The target is a DUF3148 domain-containing protein from Cyanobacteriota, and the sequence here may be just one domain of it. The site is a patch of strands and adjoining loops, with hydrophobic side chains lying among several charged ones. The binder is a nanobody (VHH).

Target sequence: MSQSERIRVGDRVKILQPDYVAERMGVVVSPEELPGGQTTGRWIIQVDAEDILLSLTPQEFEVLS

Starting nanobody: QWQLVESGGGLVQAGGSLRLSCTASGFDGDIYASGWYRQTAGNEREWVAWILRSGTTLYADSVKGRFTISRDNAKNTVYLQMNSLKPEDTAVYYCAAIARERDSHVYYRYWGQGTPVTVSS

Predicted starting complex, target first:
């Protein structure tokens, strides 16, 4: 199994990058699509206690538990 | 004003079915995903299902094979067909959407007001 198969919507995460949110906790909200419907390989992450969502690569966060 | 409005909730016996609807109105940005969460008292909202822009559907493990999400783009409406319902499915069901504001690279998650579903044993 690849690491990408372990990412699921609802997963709790620790954010690794970018620096301004590094070490903050979050949750996986959705995979990301381009306007034409193609996936980007990135994931939309909510940072705990923030209103906006970040698009992060699988290398920019760590799935917990 | 941008809003998501759910309908179709109610009381049903275990093993029964319900169909939830969620209609989006007043929104003029891009919807990237539409779907459902549910919440029991004292707990965080739990993700249930998404339908992505491409038409790809995703489900939480607890509902796979029992729930089906679908979309009618002409009506800006998303449906959740819930079959083989269990008492554990009792919750307030919230419609949700991930959208980007027009001319923006910022994503936001939006919520409906919720529709209660009770599954009695």

All structures and binding effects below are computed, so however plausible they look, none has been measured. Numbering runs sequentially along each chain and follows no antibody scheme. Every mutation is in the nanobody, and each mutant is built from and compared with the working design, meaning the best sequence up to that point.

I98G changes a CDR3 isoleucine that rests against Val29 on a target strand. The mutant ranks far lower than the start, and no reliable bound structure emerges. Glycine has no side chain, so the likely cost is lost hydrophobic packing, perhaps along with a floppier base for CDR3.

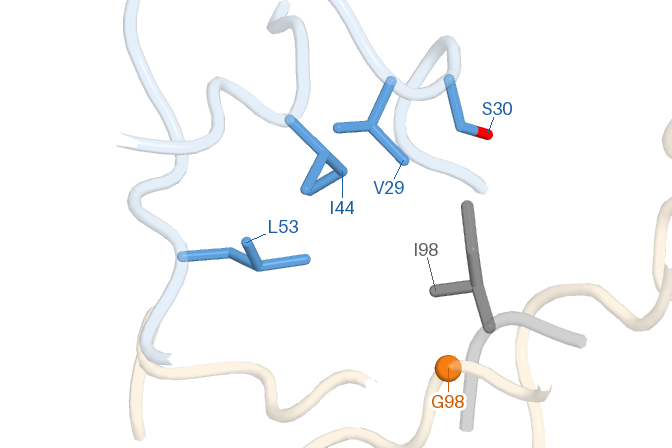
I98G near target Val29, Ser30, Ile44 and Leu53, with the old side chain in gray, the new residue in orange and target residues in blue. Here and below, any dashes link polar atoms that lie close in one sampled model; the text goes by what most predictions agree on, which may be fewer bonds.

R109T replaces a CDR3 arginine that lies against target Val29 and hydrogen-bonds to target Gln46. This is predicted to weaken binding greatly. The nanobody cannot be placed with confidence, but a short, branched threonine probably falls short of both partners.

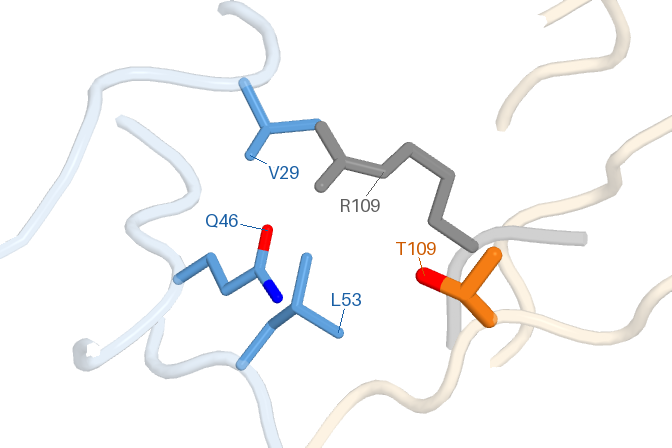
R109T with target Val29, Gln46 and Leu53.

R109H puts a ring in place of the same arginine, the partner of target Val29 and Gln46. It is expected to hurt. Histidine keeps the contact with target Val29 but loses the hydrogen bond, which suggests that both matter and may explain why the penalty is smaller than with threonine.

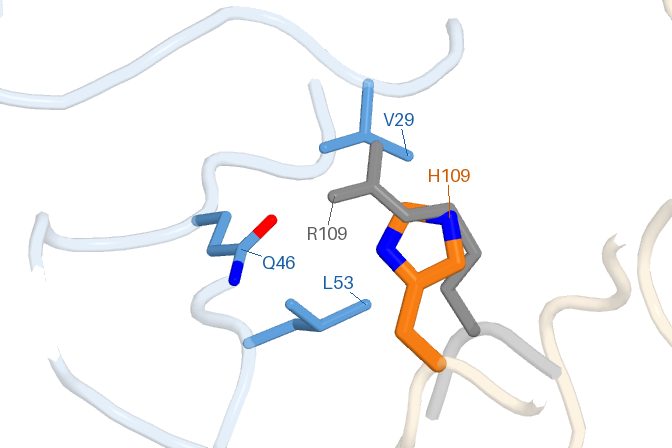
R109H beside target Val29, Gln46 and Leu53.

Y32W+Y107F alters two loops at once. Tyr32 in CDR1 only grazes target Glu33, while Tyr107 in CDR3 hydrogen-bonds to target Glu32, sits on target Ile44 and Leu53, and pairs with the latter's backbone. The pair is predicted to strengthen binding, and this mutant becomes the working design. Trp32 spreads across target Glu32, Glu33 and Leu34. Phe107 gives up the hydroxyl's hydrogen bond, keeps the other contacts and adds target Ser55. Better coverage of the target loop is a plausible reason, though this comparison alone cannot divide the credit.

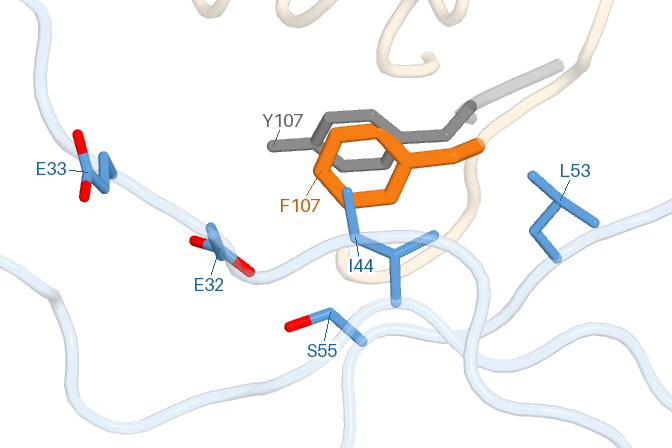
Y107F among target Glu32, Ile44, Leu53 and Ser55.

W32M exchanges the tryptophan lying on target Glu32, Glu33 and Leu34 for methionine. The result ranks higher, so Met32 is carried forward. It still touches both glutamates and trades target Leu34 for Ile44. In CDR2, Arg53 and Ser54 gain backbone hydrogen bonds to target Glu33, and Arg53 also meets target Gly37, while the binder's Ile98 loses contact with target Leu53. A flexible nonpolar chain may reach the hydrophobic strand surface more easily and let CDR2 settle against the loop.

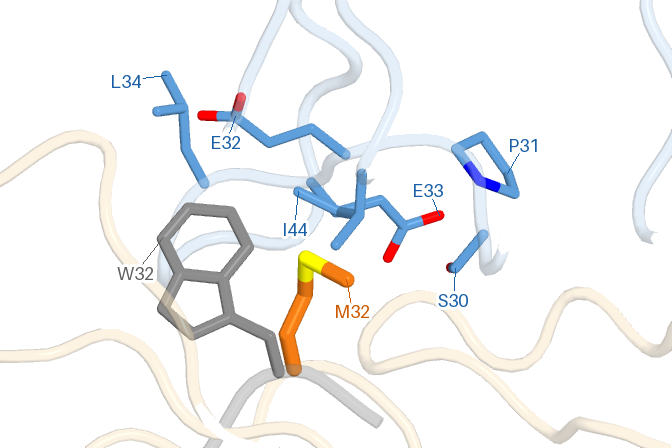
W32M with target Glu32, Glu33, Leu34 and Ile44.

Y108V swaps a CDR3 tyrosine that leans on target Ile52 for valine. The mutation is predicted to impair binding severely, and there is no trustworthy complex to inspect. Since valine is itself hydrophobic, the position seems to need something more, perhaps the reach and broad face of a ring.

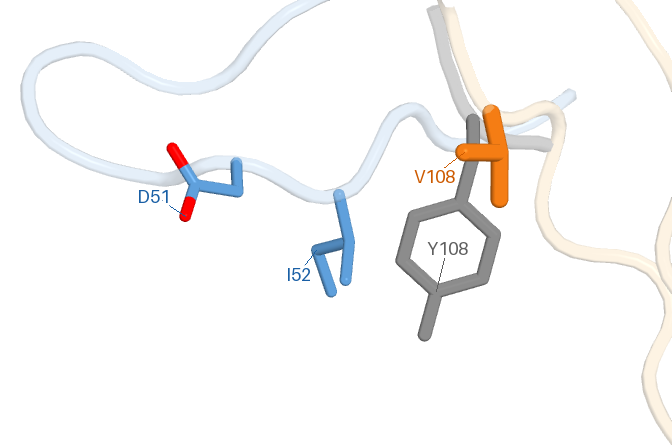
Y108V laid onto the earlier design's pose, beside target Asp51 and Ile52.

M32Y returns the starting residue to the spot where methionine touches target Glu32, Glu33 and Ile44. This mutant ranks far lower. Tyrosine holds on to only the first of those contacts, and the binder's Arg53 comes away from target Gly37. Size alone is an unlikely explanation, since the larger tryptophan is accommodated. A rigid ring with a polar tip may simply fit this surface poorly.

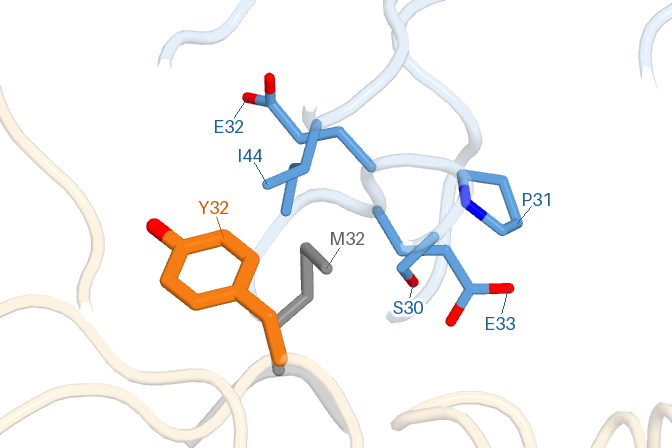
M32Y near target Glu32, Glu33 and Ile44.

F107Y restores the hydroxyl to a ring that contacts target Glu32, Ile44, Leu53 and Ser55. Predicted binding is essentially unchanged, and Phe107 stays. Tyrosine keeps the packing and backbone pairing and regains the hydrogen bond to target Glu32, which may only repay the cost of taking both groups out of water. This also suggests that the gain from Y32W+Y107F comes mainly from position 32, although the background now differs.

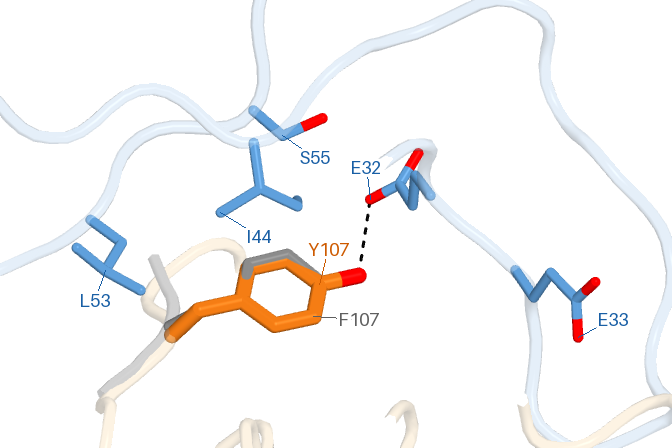
F107Y with target Glu32, Ile44, Leu53 and Ser55.

R109E reverses the charge of the arginine, whose contact in the working design is its hydrogen bond to target Gln46. The change is predicted to weaken binding. Glutamate loses that bond and only brushes target Val29 and Leu53. With neutral threonine also faring badly, the common problem appears to be the loss of arginine's long reach and hydrogen-bonding tip.

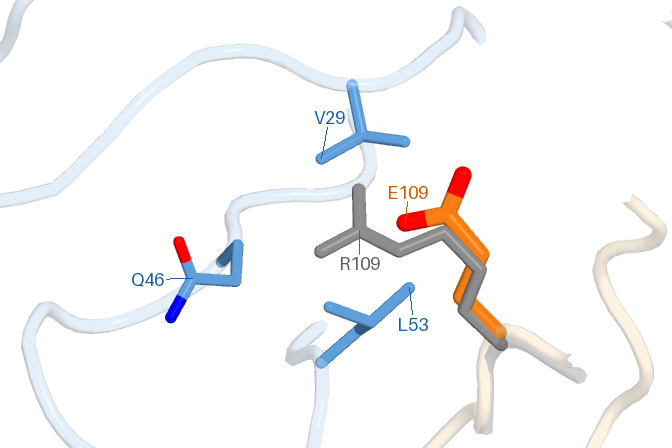
R109E alongside target Val29, Gln46 and Leu53.

R53I acts on a CDR2 arginine that lies along target Leu34, Pro35 and Gly37, hydrogen-bonds to the backbone of that leucine, and uses its own backbone to bond to target Glu33. The mutation is expected to help, and it joins the working design. Ile53 retains the bond to target Glu33 and the packing against Pro35 and Gly37. The contacts with target Leu34 disappear, as does the one between binder Trp50 and target Val9, so the contacts do not readily explain the gain. Possibly a compact nonpolar side chain suits the proline and glycine surface and costs less to immobilize.

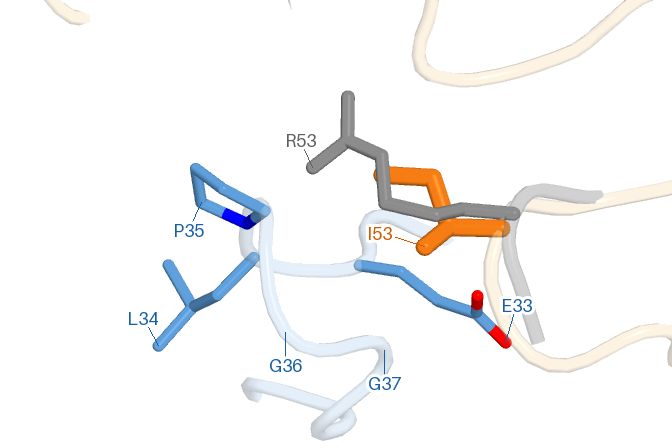
R53I against the target stretch from Glu33 to Gly37.

Y108F removes the hydroxyl from the ring resting on target Ile52. The ranking hardly moves, and Tyr108 is retained. Phenylalanine makes the same contact. Taken with the valine mutant, this points to the ring as the useful part.

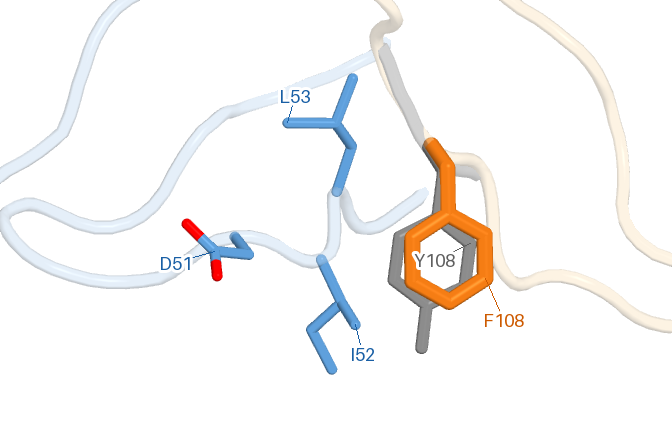
Y108F near target Asp51, Ile52 and Leu53.

L52W enlarges the binder's Leu52, a CDR2 residue nestled against target Pro31 and Glu33. It is expected to hurt a great deal. Tryptophan touches target Ser30 instead, and its neighbors shift: binder Ile53 loses its bond to target Glu33 and its contact with Gly37, binder Leu58 moves from target Pro31 to Val9, and binder Trp50 picks up packing with target Val29. The bulky ring seems to push CDR2 out of its seat on the loop.

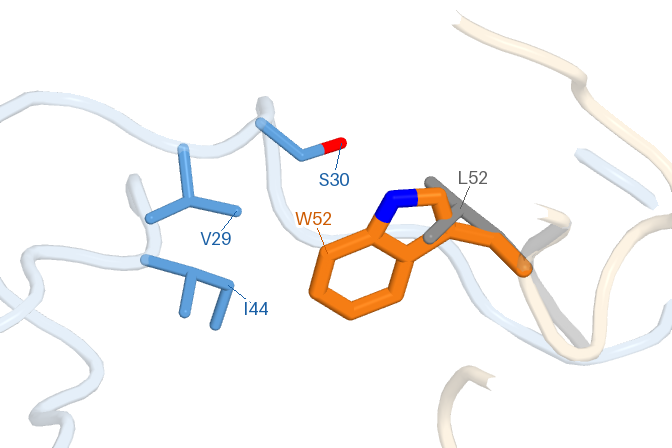
L52W with the old binder laid onto the new pose, showing target Val29, Ser30 and Ile44.

H105Y changes a CDR3 histidine that touches target Ser55 and pairs with it backbone to backbone. The two designs rank about level, so His105 remains. Tyrosine preserves both interactions and also reaches target Arg42. The main-chain bond, which either residue can supply, may be what counts here.

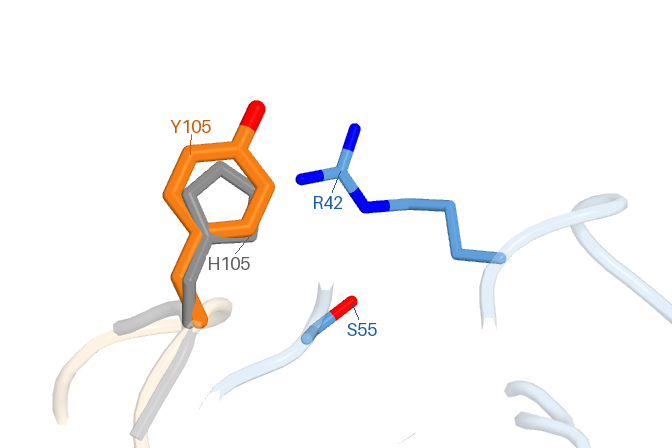
H105Y with target Arg42 and Ser55.

S54R replaces a CDR2 serine that hydrogen-bonds to target Glu33 through both backbone and side chain and sits against target Gly37. This is predicted to impair binding sharply, leaving no dependable bound arrangement. An arginine near a glutamate looks attractive on paper, but there is probably too little room for it so close to the loop.

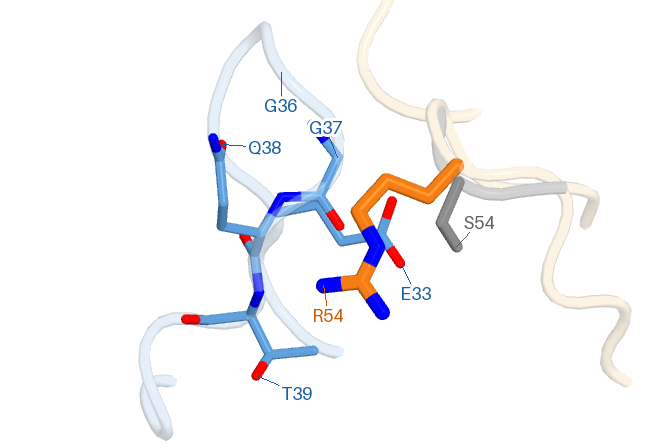
S54R laid onto the earlier design's pose, near target Glu33, Gly36, Gly37 and Gln38.

S54N offers target Glu33 and Gly37 an amide in place of that serine's hydroxyl. The mutant ranks far lower. Asparagine nevertheless keeps the hydrogen bonds and the glycine contact, and even adds packing against target Glu33, so the contacts do not account for the drop. One possibility is that the larger group makes those bonds only with strained geometry.

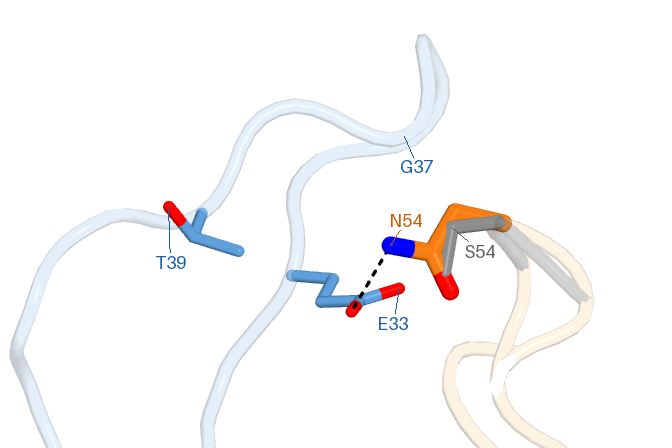
S54N beside target Glu33, Gly37 and Thr39.

L52R+F107E introduces two charges, one where leucine meets target Pro31 and Glu33, and one where phenylalanine meets target Glu32, Ile44, Leu53 and Ser55. Together they are predicted to weaken binding drastically, and the binding mode becomes uncertain. Glu107 would put an acid on a hydrophobic patch beside target Glu32, and Arg52 may crowd CDR2. Either or both could be responsible.

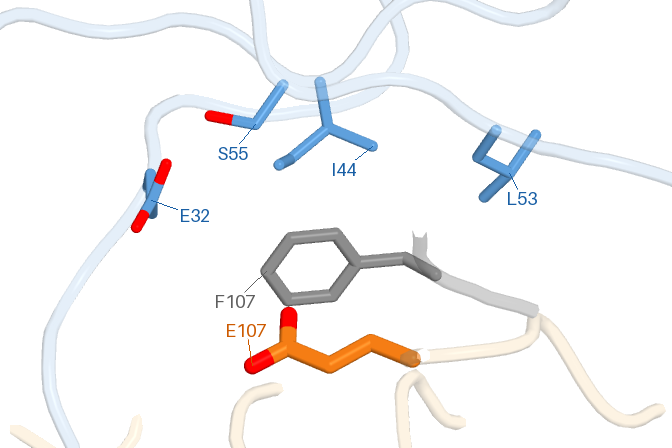
F107E laid onto the earlier design's pose, among target Glu32, Ile44, Leu53 and Ser55.

S54K puts lysine in place of the serine that bonds to target Glu33 and touches Gly37. It ranks far below the working design and yields no convincing complex. Arginine, asparagine and lysine are all larger than serine, which supports the idea that a close fit matters more here than complementary charge.

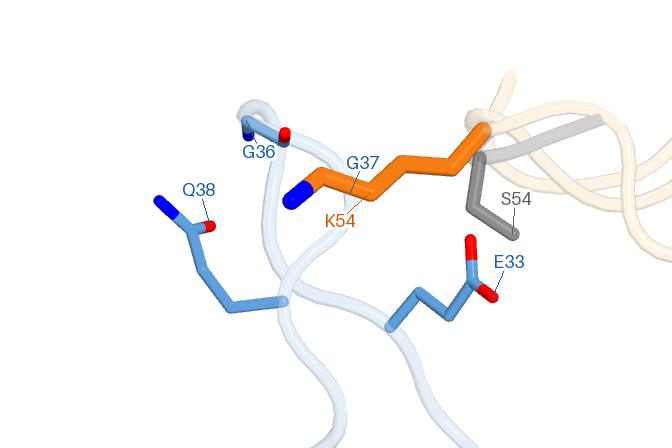
S54K laid onto the earlier design's pose, with target Glu33, Gly36, Gly37 and Gln38.

F107I substitutes a branched aliphatic side chain for the ring on target Glu32, Ile44, Leu53 and Ser55. No appreciable change in binding is predicted, and the working design keeps Phe107. Isoleucine holds target Ile44 and Leu53 along with the backbone pairing. Elsewhere, binder Trp50 gains contact with target Val9, target Glu33 exchanges packing with binder Met32 for packing with Ile53, and binder His105 loses its backbone bond to target Ser55. Covering the hydrophobic patch apparently does not require an aromatic ring.

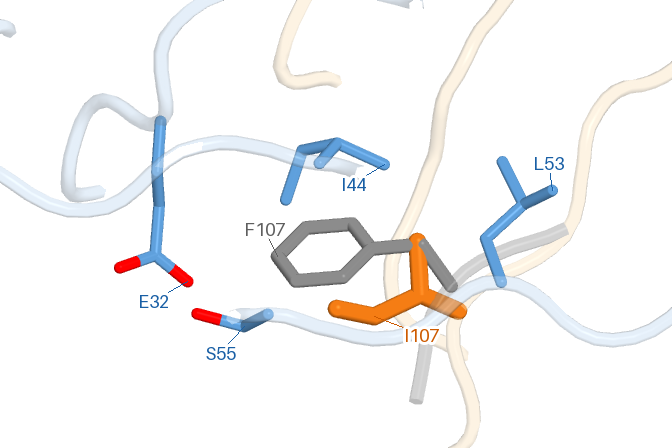
F107I with target Glu32, Ile44, Leu53 and Ser55.

F107V+R109T shortens both that phenylalanine, which spans target Glu32, Ile44, Leu53 and Ser55, and the arginine bonded to target Gln46. The combination is expected to hurt badly. Val107 touches only target Leu53 and no longer pairs with its backbone, while Thr109 scarcely reaches the same residue. The shifts at Trp50, Ile53, Met32 and His105 of the binder recur, and its Val106 also leaves target Ile52, as though CDR3 were peeling away. R109T alone carries a large penalty in the starting design, so valine's share is unclear.

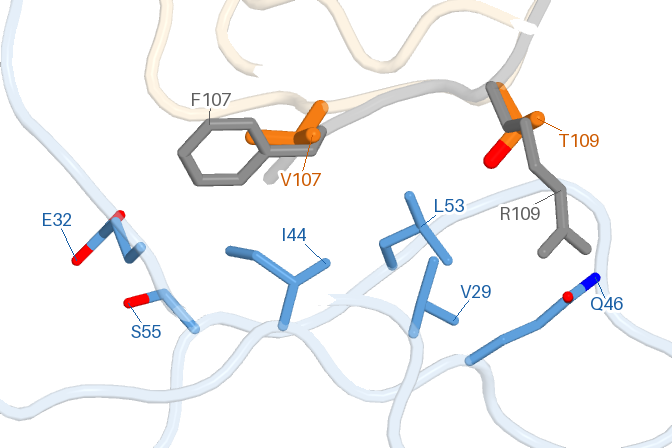
F107V+R109T with target Val29, Ile44, Gln46, Leu53 and Ser55.

The best design overall is the one reached with R53I. It differs from the start by Y32M+R53I+Y107F, ranks far higher, and has a confidently predicted interface.

Final nanobody: QWQLVESGGGLVQAGGSLRLSCTASGFDGDIMASGWYRQTAGNEREWVAWILISGTTLYADSVKGRFTISRDNAKNTVYLQMNSLKPEDTAVYYCAAIARERDSHVFYRYWGQGTPVTVSS

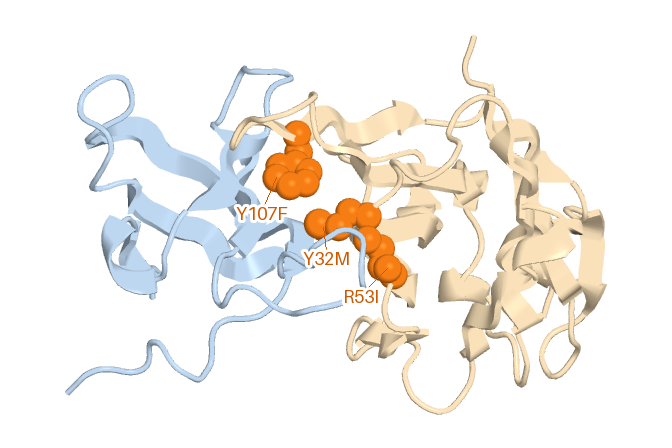
The whole final complex, with the target in pale blue, the nanobody in pale orange and the side chains changed by Y32M+R53I+Y107F as orange spheres.

On the target's strands, the predictions favor a CDR3 that pairs with the backbone of target Leu53 and Ser55 and covers the nearby hydrophobic side chains. That means isoleucine at binder position 98 against target Val29, an aromatic ring at 108 against target Ile52, and arginine at 109 to reach target Gln46. Position 107 takes phenylalanine, tyrosine or isoleucine about equally over target Ile44 and Leu53, and 105 takes histidine or tyrosine.

Along the target's Pro31 to Gly37 stretch, they favor methionine at binder position 32, leucine at 52, isoleucine at 53 and a small hydrogen-bonding serine at 54. The modelled interface also includes binder Trp47 on target Val9, binder Trp50 bonded to the backbone of target Val29, and salt bridges from binder Asp61 and Arg100 to target Arg8 and Glu32 respectively, though no mutant tests these positions.

The changes to avoid, on these predictions, are extra bulk at binder positions 52 and 54, tyrosine at 32, and much shorter side chains at 98, 108 and 109. Acidic as the target loop is, fit appears to matter more than positive charge at 53 and 54.